# A minibinder against a bacterial glutathione S-transferase

The target is a glutathione S-transferase family protein from Pseudomonadota. The site is a patch of helices and loops rich in aromatic side chains, and the design facing it is a helical minibinder of 94 residues.

Target sequence: MEPVLFYGVPQGCSFGSIVALEWLGKPYRLCRMEMMEQPWDARFAKVNPRFKTPALLTEDDETLSESLAILLHAASRNPEHPLGVRHGSAEADRLHQMLSYLVSDFFAAFNPLWVLYDGAAGIGPLADKGVDASHQELLLTVARTDIAEQCAYLDGLLADRQWLLGERSVADAYLAGVGRWVAYHNRNYGLFELEGAYQNLAGYLRRLDDDPAVQFARAIERGEQPVGQGHFKGHVSLRELESRLVA

Starting binder: VDQDLLFSLYLLFKNREGFKRWMRRENKKKVKSKKSEKKLEKRIEKLADIIFSPNFMKNLKKFLDEQEIKGWNFEIVLKLMGEFVEYLEKKYLN

In silico complex, binder last:
């Protein structure tokens, strides 16, 4: 059976997984999760009891969650593909290292801003505990400093290469998604000028914007009917997948 | 529709307790007695029932179609949140 990627909209962490599946070029289906239509369909608990996307129903009817796990799975199941890695190889170690960095350092650097957003909007649990302007400024300062450090690191790395590991990998697919948070939070908080301060990273992200898989993923997020250059077999609903989710 | 704008609105409406917390903060000055507090809580529950229902996206789309958004930031997103809640209240609760 084709694997099914469950992706959340509007914009979310599932983007890189769609890009990776398009680059991989093997048959896959998508299941769209409208995150704003709450509560979510209760059947999704069989996919991921934490009710988060991305999630993957594999060819073997196993469920996986977490972008890092899904991307490593895609690469390890396809060792002969240019995006693939052989289990236990040095290439697999370098991919794991880069993806771990992108999750634990780059993506995590935005964490104080999500807390700030909730607090400033008055919706988070900390809003009731007297989070004031000085607390908000502290969160912003911590995040700005950490994000700038990660952007500087990636900018330096990309000075002499087109792809994070030298050749295109699923790490680039992940960064195509999470790299969008820099522009998003800049809109909200004015952190820095990406184009002026981190020219190599900015150029890298612009090149990705022209990538057919990235354009396909954006069209999917918007609810359009793109064809793509991968092997997308069409959408499937949770209802249609019910028999595959009963182990 | 701008996916970043939709995501920003999602973050404001992603769970019932967050919405209720926001409503209490927005109406803090209007609560001067236990009677007005109880009235506010009843209003909040009715609005939450409308928001956390299958009609949410239909309502949001219709509301956004009536707006002329030329650019947005966090301040504009918060304004839209308030206006959308008023739109729902007018439409369903008079």
């Amino acid at each position: 059976m084709e694997p099914v990627l469950f992706y959340g909209v509007p914009q979310g962490c599932s983007f890189g997984s769609i890009v990776a599946l398009e680059w991989l070029g093997k048959p896959y289906r998508l299941c769209r999760m409208e995150m704003m239509e709450q509560p979510w369909d209760a059947r999704f608990a069989k996919v991921n009891p934490r009710f988060k996307t991305p999630a993957l129903l594999t060819e073997d009817d196993e469920t996986l969650s977490e972008s890092l796990a899904i991307l490593l799975h895609a690469a390890s199941r396809n060792p002969e593909h240019p995006l693939g890695v052989r289990h236990g190889s040095a290439e697999a170690d370098r991919l794991h290292q880069m993806l771990s960095y992108l999750v634990s350092d780059f993506f995590a650097a935005f964490n104080p801003l999500w807390v700030l957003y909730d607090g400033a909007a008055g919706i988070g649990p900390l809003a009731d505990k007297g989070v004031d302007a000085s607390h908000q400024e502290l969160l912003l300062t911590v995040a700005r400093t950490d994000i700038a450090e990660q952007c500087a690191y990636l900018d330096g790395l990309l000075a002499d290469r087109q792809w994070l590991l030298g050749e295109r990998s699923v790490a680039d697919a992940y960064l195509a998604g999470v790299g969008r948070w820099v522009a998003y939070h800049n809109r909200n908080y004015g952190l820095f000028e990406l184009e002026g301060a981190y020219q190599n990273l900015a150029g890298y992200l612009r090149r990705l914007d022209d990538d057919p898989a990235v354009q396909f993923a954006r069209a999917i997020e918007r609810g359009e009917q793109p064809v793509g250059q991968g092997h997308f077999k069409g959408h499937v609903s949770l209802r249609e997948l019910e028999s595959r989710l009963v182990a | 529709v701008d996916q970043d704008l939709l995501f920003s609105l999602y973050l404001l409406f992603k769970n019932r307790e967050g919405f209720k917390r926001w409503m209490r903060r927005e109406n803090k000055k209007k609560v001067k007695s236990k009677k007005s507090e109880k009235k506010l809580e009843k209003r909040i529950e009715k609005l939450a029932d409308i928001i956390f229902s299958p009609n949410f996206m239909k309502n949001l789309k219709k509301f956004l179609d009536e707006q002329e958004i030329k650019g947005w930031n966090f301040e504009i997103v918060l304004k839209l949140m308030g206006e959308f809640v008023e739109y729902l209240e007018k439409k369903y609760l008079n």

All structures and effects described here are computed predictions, with no experiment behind them.

The binder's first helix lies across target W114, Y117, W181 and Y184 and reaches M36, while its second meets the target loop around I123. Each candidate is compared with the reference, the best design up to that point.

## The loops around target I123 and Q38

The first candidate combines S8Y and R21M, and its predicted binding is far worse. In the reference, binder S8 hydrogen-bonds to target Y117 and Y184, and binder R21 to the backbone of target I123 and G124, with a salt bridge to D128. The candidate has no reliable placement. Crowding by tyrosine or loss of arginine's polar contacts could each be responsible.

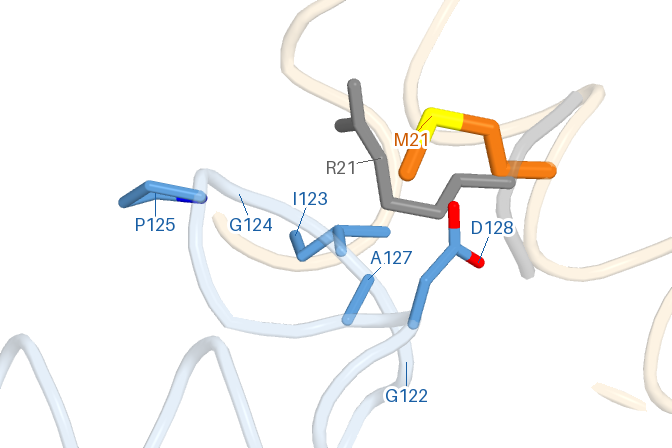
R21M near target I123, G124 and D128, with the old side chain gray, the new one orange and target residues blue. The close-ups each come from a single predicted structure, whose polar contacts are dashed; the text counts only contacts that most of the models share.

F52Y is a probable improvement and becomes the reference. The binder's loop phenylalanine only grazes target Q38, whereas tyrosine rests against both M36 and Q38. Its more polar ring may suit this mixed surface, though no hydrogen bond from the hydroxyl appears.

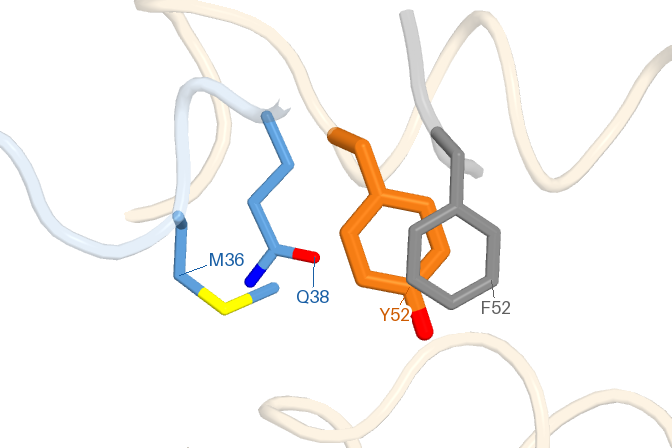
F52Y beside target M36 and Q38.

With R16M and G18N, predicted binding holds about level, and neither is kept. In the binder's second helix, methionine gives up arginine's hydrogen bond to the target Q38 backbone, while asparagine adds contact with target I123 and G124. The changes may offset each other, or both may matter little.

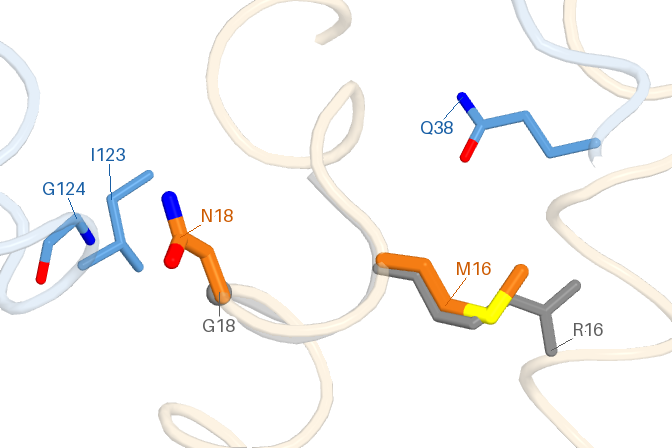
G18N and R16M with target Q38, I123 and G124.

## The first and fifth helices and the loop between helices four and five

K14I with F74M has little effect on modelled binding, so the reference stays. Isoleucine in the first helix loses lysine's hydrogen bond to target Q38. Methionine in the fifth keeps contact with target Y117 and trades A120 and A121 for N188 and Y189, suggesting that a long, flexible hydrophobe can replace the ring.

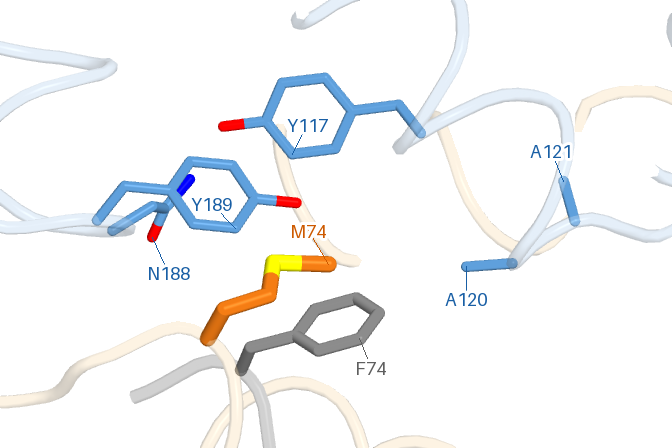
F74M among target Y117, A120, A121, N188 and Y189.

Swapping in D4F and K14Y is expected to leave a far weaker binder. Phenylalanine extends the first helix's contact from target Y184 to R180 and W181, while tyrosine loses the bond to target Q38. That bond is also absent with K14I, so its loss is an unlikely explanation. Either ring may be too bulky, but the contacts do not show why the drop is so large.

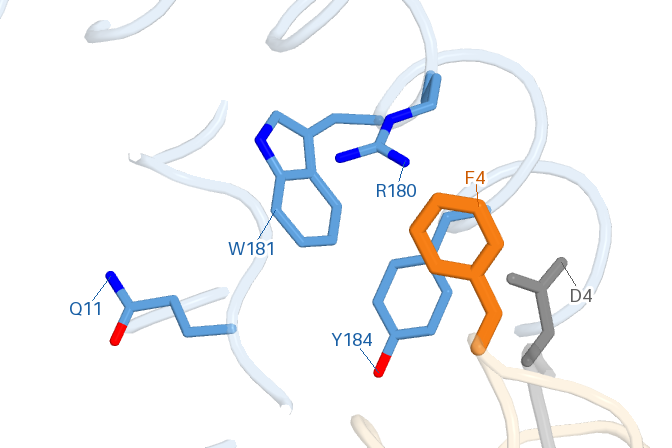
D4F near target Q11, R180, W181 and Y184.

The F13D candidate is judged far worse in predicted binding. Binder F13 only brushes target M36, yet with aspartate no dependable complex emerges. The ring may support the binder's own fold, or a charge may be unwelcome in this nonpolar spot.

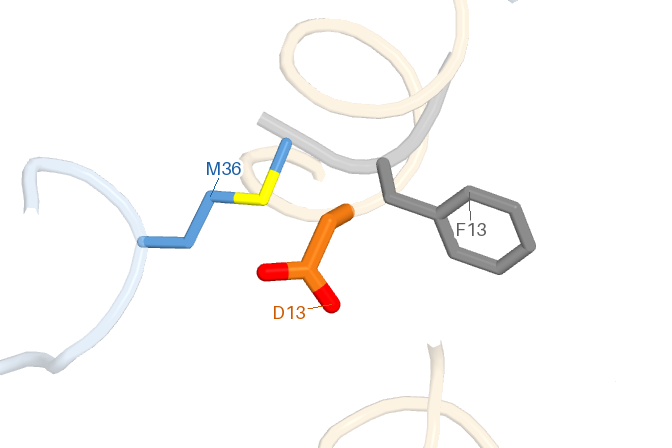
F13D beside target M36.

W72E with M81K is a probable improvement, and both carry forward. Glutamate in the binder loop lies against target R187, as tryptophan does, with no salt bridge evident. Lysine in the fifth helix replaces a faint touch on target I123 with a hydrogen bond to the A120 backbone. Binder K14 also gains a salt bridge to target D118. The new lysine is a plausible contributor, but neither mutation is tested alone.

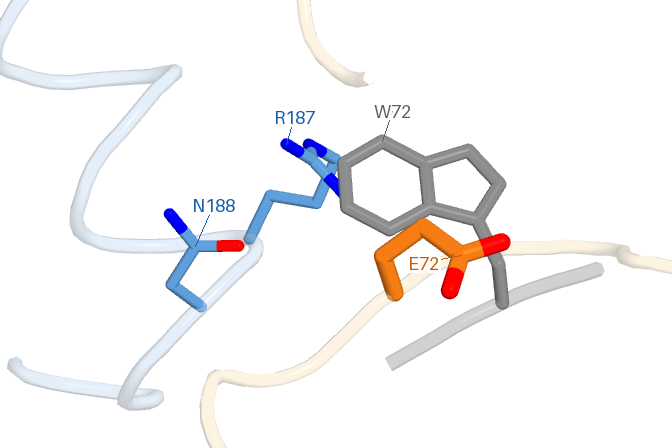
W72E near target R187 and N188.

## The central helix and its neighbouring loops

Under L12I and S53Y, computed binding is essentially unchanged, and the reference remains. Isoleucine in the first helix meets target Y117 and A120 just as leucine does. Tyrosine in the loop finds no consistent partner, and the serine it replaces hardly reaches target M36.

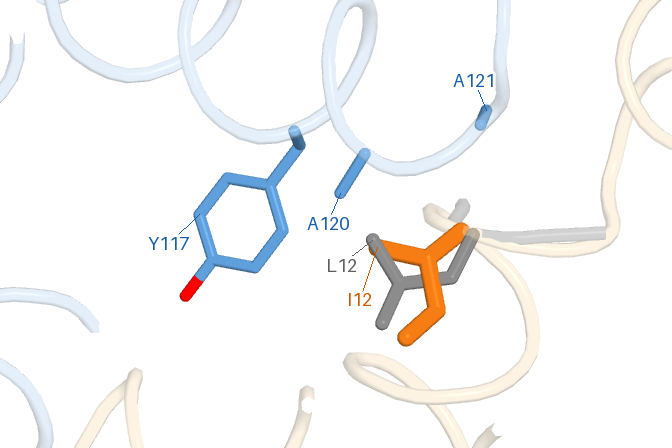
L12I with target Y117, A120 and A121.

Y52H has no clear effect on predicted binding and is not adopted. Histidine keeps the contact with target M36 but lets go of Q38. This fits a preference for a ring with some polarity, without requiring tyrosine itself.

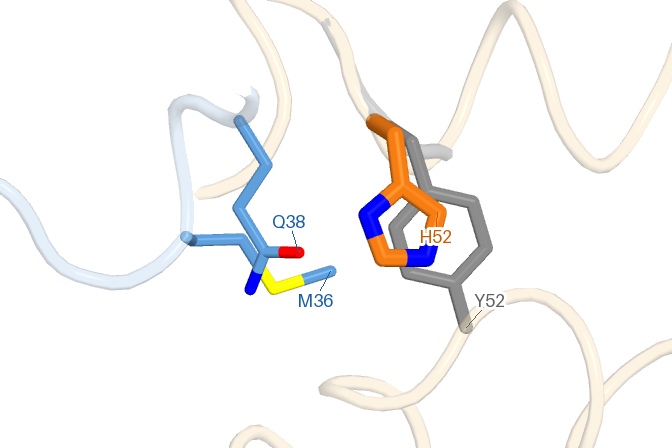
Y52H beside target M36 and Q38.

Introducing F7R and F13W is expected to give a weaker binder. Binder F7 nests among target Q11, W114, W181 and Y184. Arginine adds hydrogen bonds to the backbone of target P10 and Q11 but loses W114, and tryptophan at binder position 13 makes no lasting contact. Polar bonds may be poor compensation for a ring in this aromatic pocket, although F13W could share the blame.

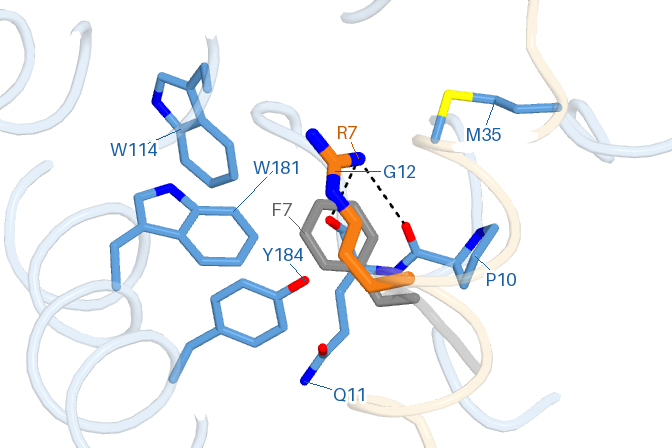
F7R among target P10, Q11, W114, W181 and Y184.

The candidate with D4G and E72I is judged about equivalent in predicted binding, and neither is retained. Glycine removes binder D4's hydrogen bond to target Q11 and its salt bridge to R187, and isoleucine only skims R187. Those contacts look dispensable, unless binder R16's new bonds to target Q38 make up for them.

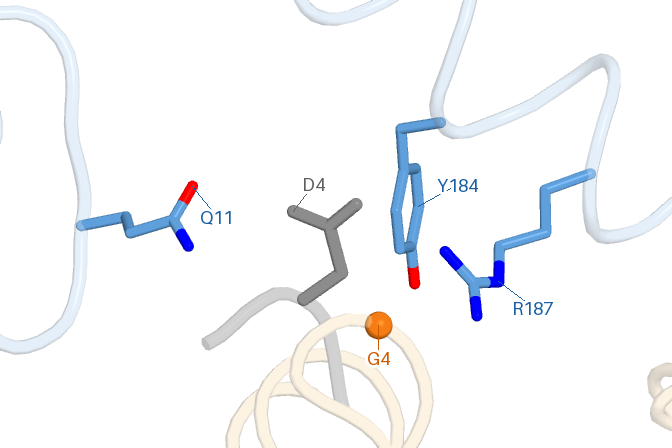
D4G near target Q11, Y184 and R187.

N15D with K81L is a probable impairment, and a large one. In the reference, binder loop residue N15 leans on target I123 and binder K81 bonds to the target A120 backbone. The candidate cannot be placed with confidence. Leucine cannot make that bond, but neither can the original methionine, so the new negative charge beside I123 is also suspect.

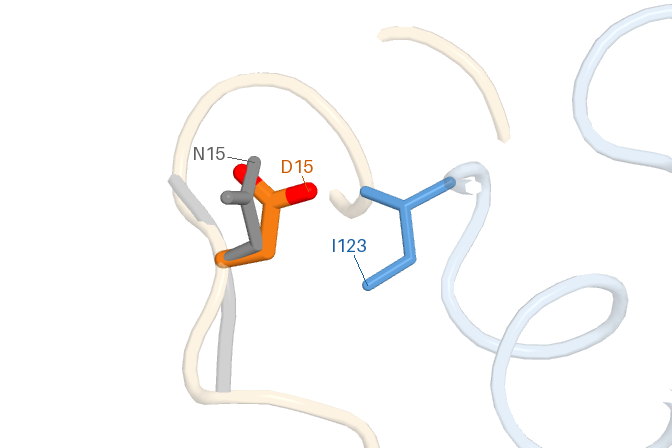
N15D beside target I123, with the variant laid onto the earlier design's pose.

With F7I and G18D, modelled binding worsens. Isoleucine reaches target P10 and Q11 but leaves W114, W181 and Y184, while aspartate settles against target I123. Both substitutions at binder position 7 lose W114, which points toward the value of phenylalanine, though here the added charge may also count.

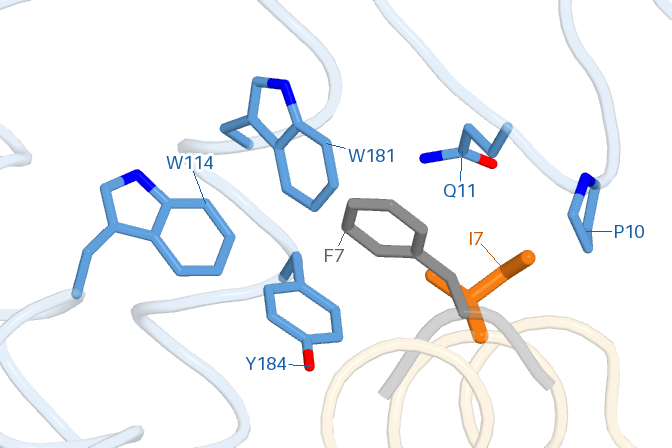
F7I among target P10, Q11, W114, W181 and Y184.

## The flanks at target E37 and N188

P54K leaves predicted binding about where it is and is set aside. Lysine in this binder loop makes fuller contact with target E37 than proline does, but no salt bridge appears despite the opposite charges.

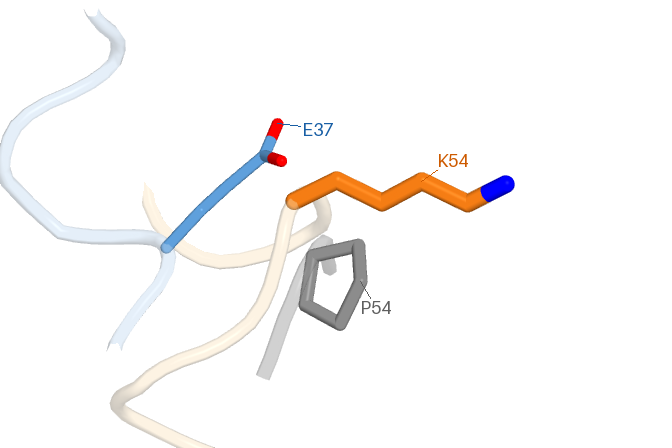
P54K beside target E37.

Swapping in F56V and E72F is expected to yield a stronger binder, and this becomes the reference. Valine in the fourth helix keeps contact with target M36 and adds E37. Phenylalanine spans target R187 and N188, whose flat polar groups can lie against a ring. Either broader contact could account for the gain.

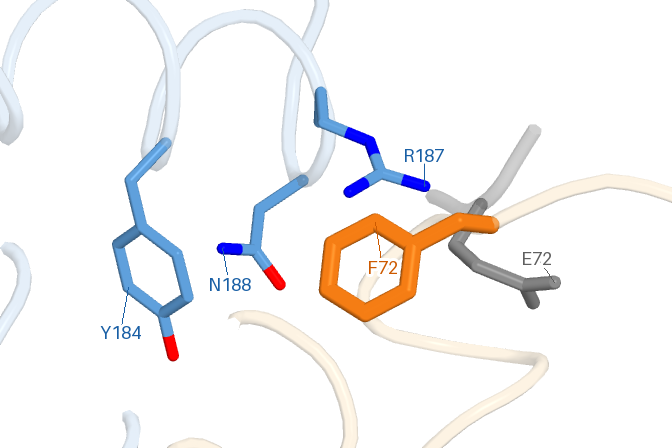
E72F near target Y184, R187 and N188.

The F74T candidate is judged worse in predicted binding. Binder F74 now touches target L116, Y117, Q136 and Y189. Threonine keeps Y189 and the backbone hydrogen bond to N188 but loses the rest. Since methionine appears tolerated, nonpolar reach probably matters more than aromaticity.

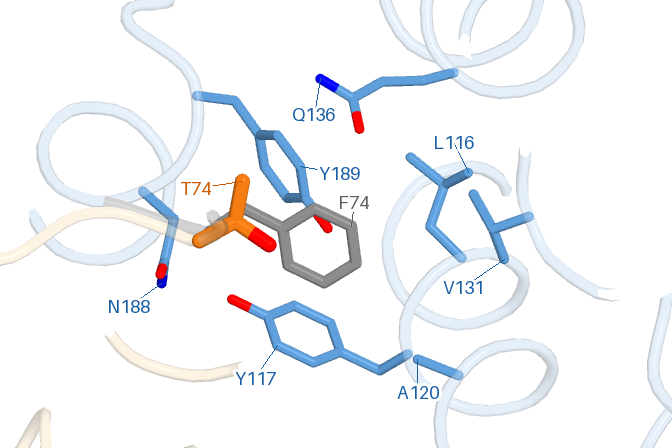
F74T among target L116, Y117, Q136, N188 and Y189.

## What the target favors

The best design carries F52Y, F56V, W72F and M81K. It has a confidently modelled interface and is predicted to bind far better than the start.

Final binder: VDQDLLFSLYLLFKNREGFKRWMRRENKKKVKSKKSEKKLEKRIEKLADIIYSPNVMKNLKKFLDEQEIKGFNFEIVLKLKGEFVEYLEKKYLN

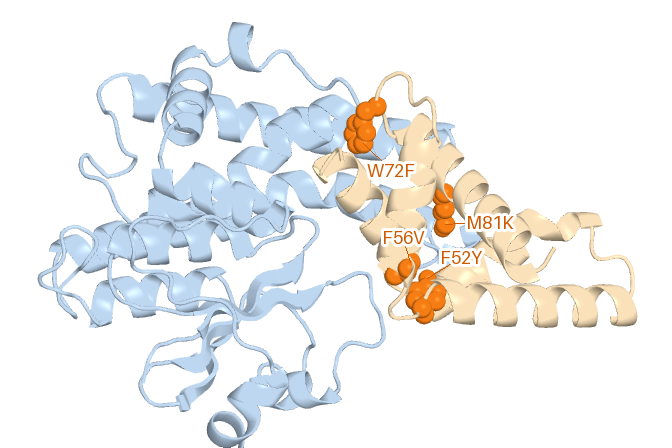
The final complex, with the target pale blue, the binder pale orange and side chains that differ from the start as orange spheres.

The predictions favor a hydrophobic centre: phenylalanine at binder position 7 among target W114, W181 and Y184, aliphatic residues at binder 11 and 12 against target Y117, and a large nonpolar side chain at binder 74 reaching target Y117 and Y189. Beside target M36, they favor phenylalanine at binder 13 and tyrosine or histidine at binder 52.

On the flanks, the favored binder residues are V56 by target M36 and E37, F72 by target R187 and N188, and K81 donating to the target A120 backbone, though each comes from a paired change. Binder S8, N15 and R21 are prudent to keep.

The clearest changes to avoid are aspartate at binder 13 and threonine at binder 74. Paired mutations also argue against replacing binder F7, introducing rings at binder 4, 8 or 14, and placing acidic side chains beside target I123.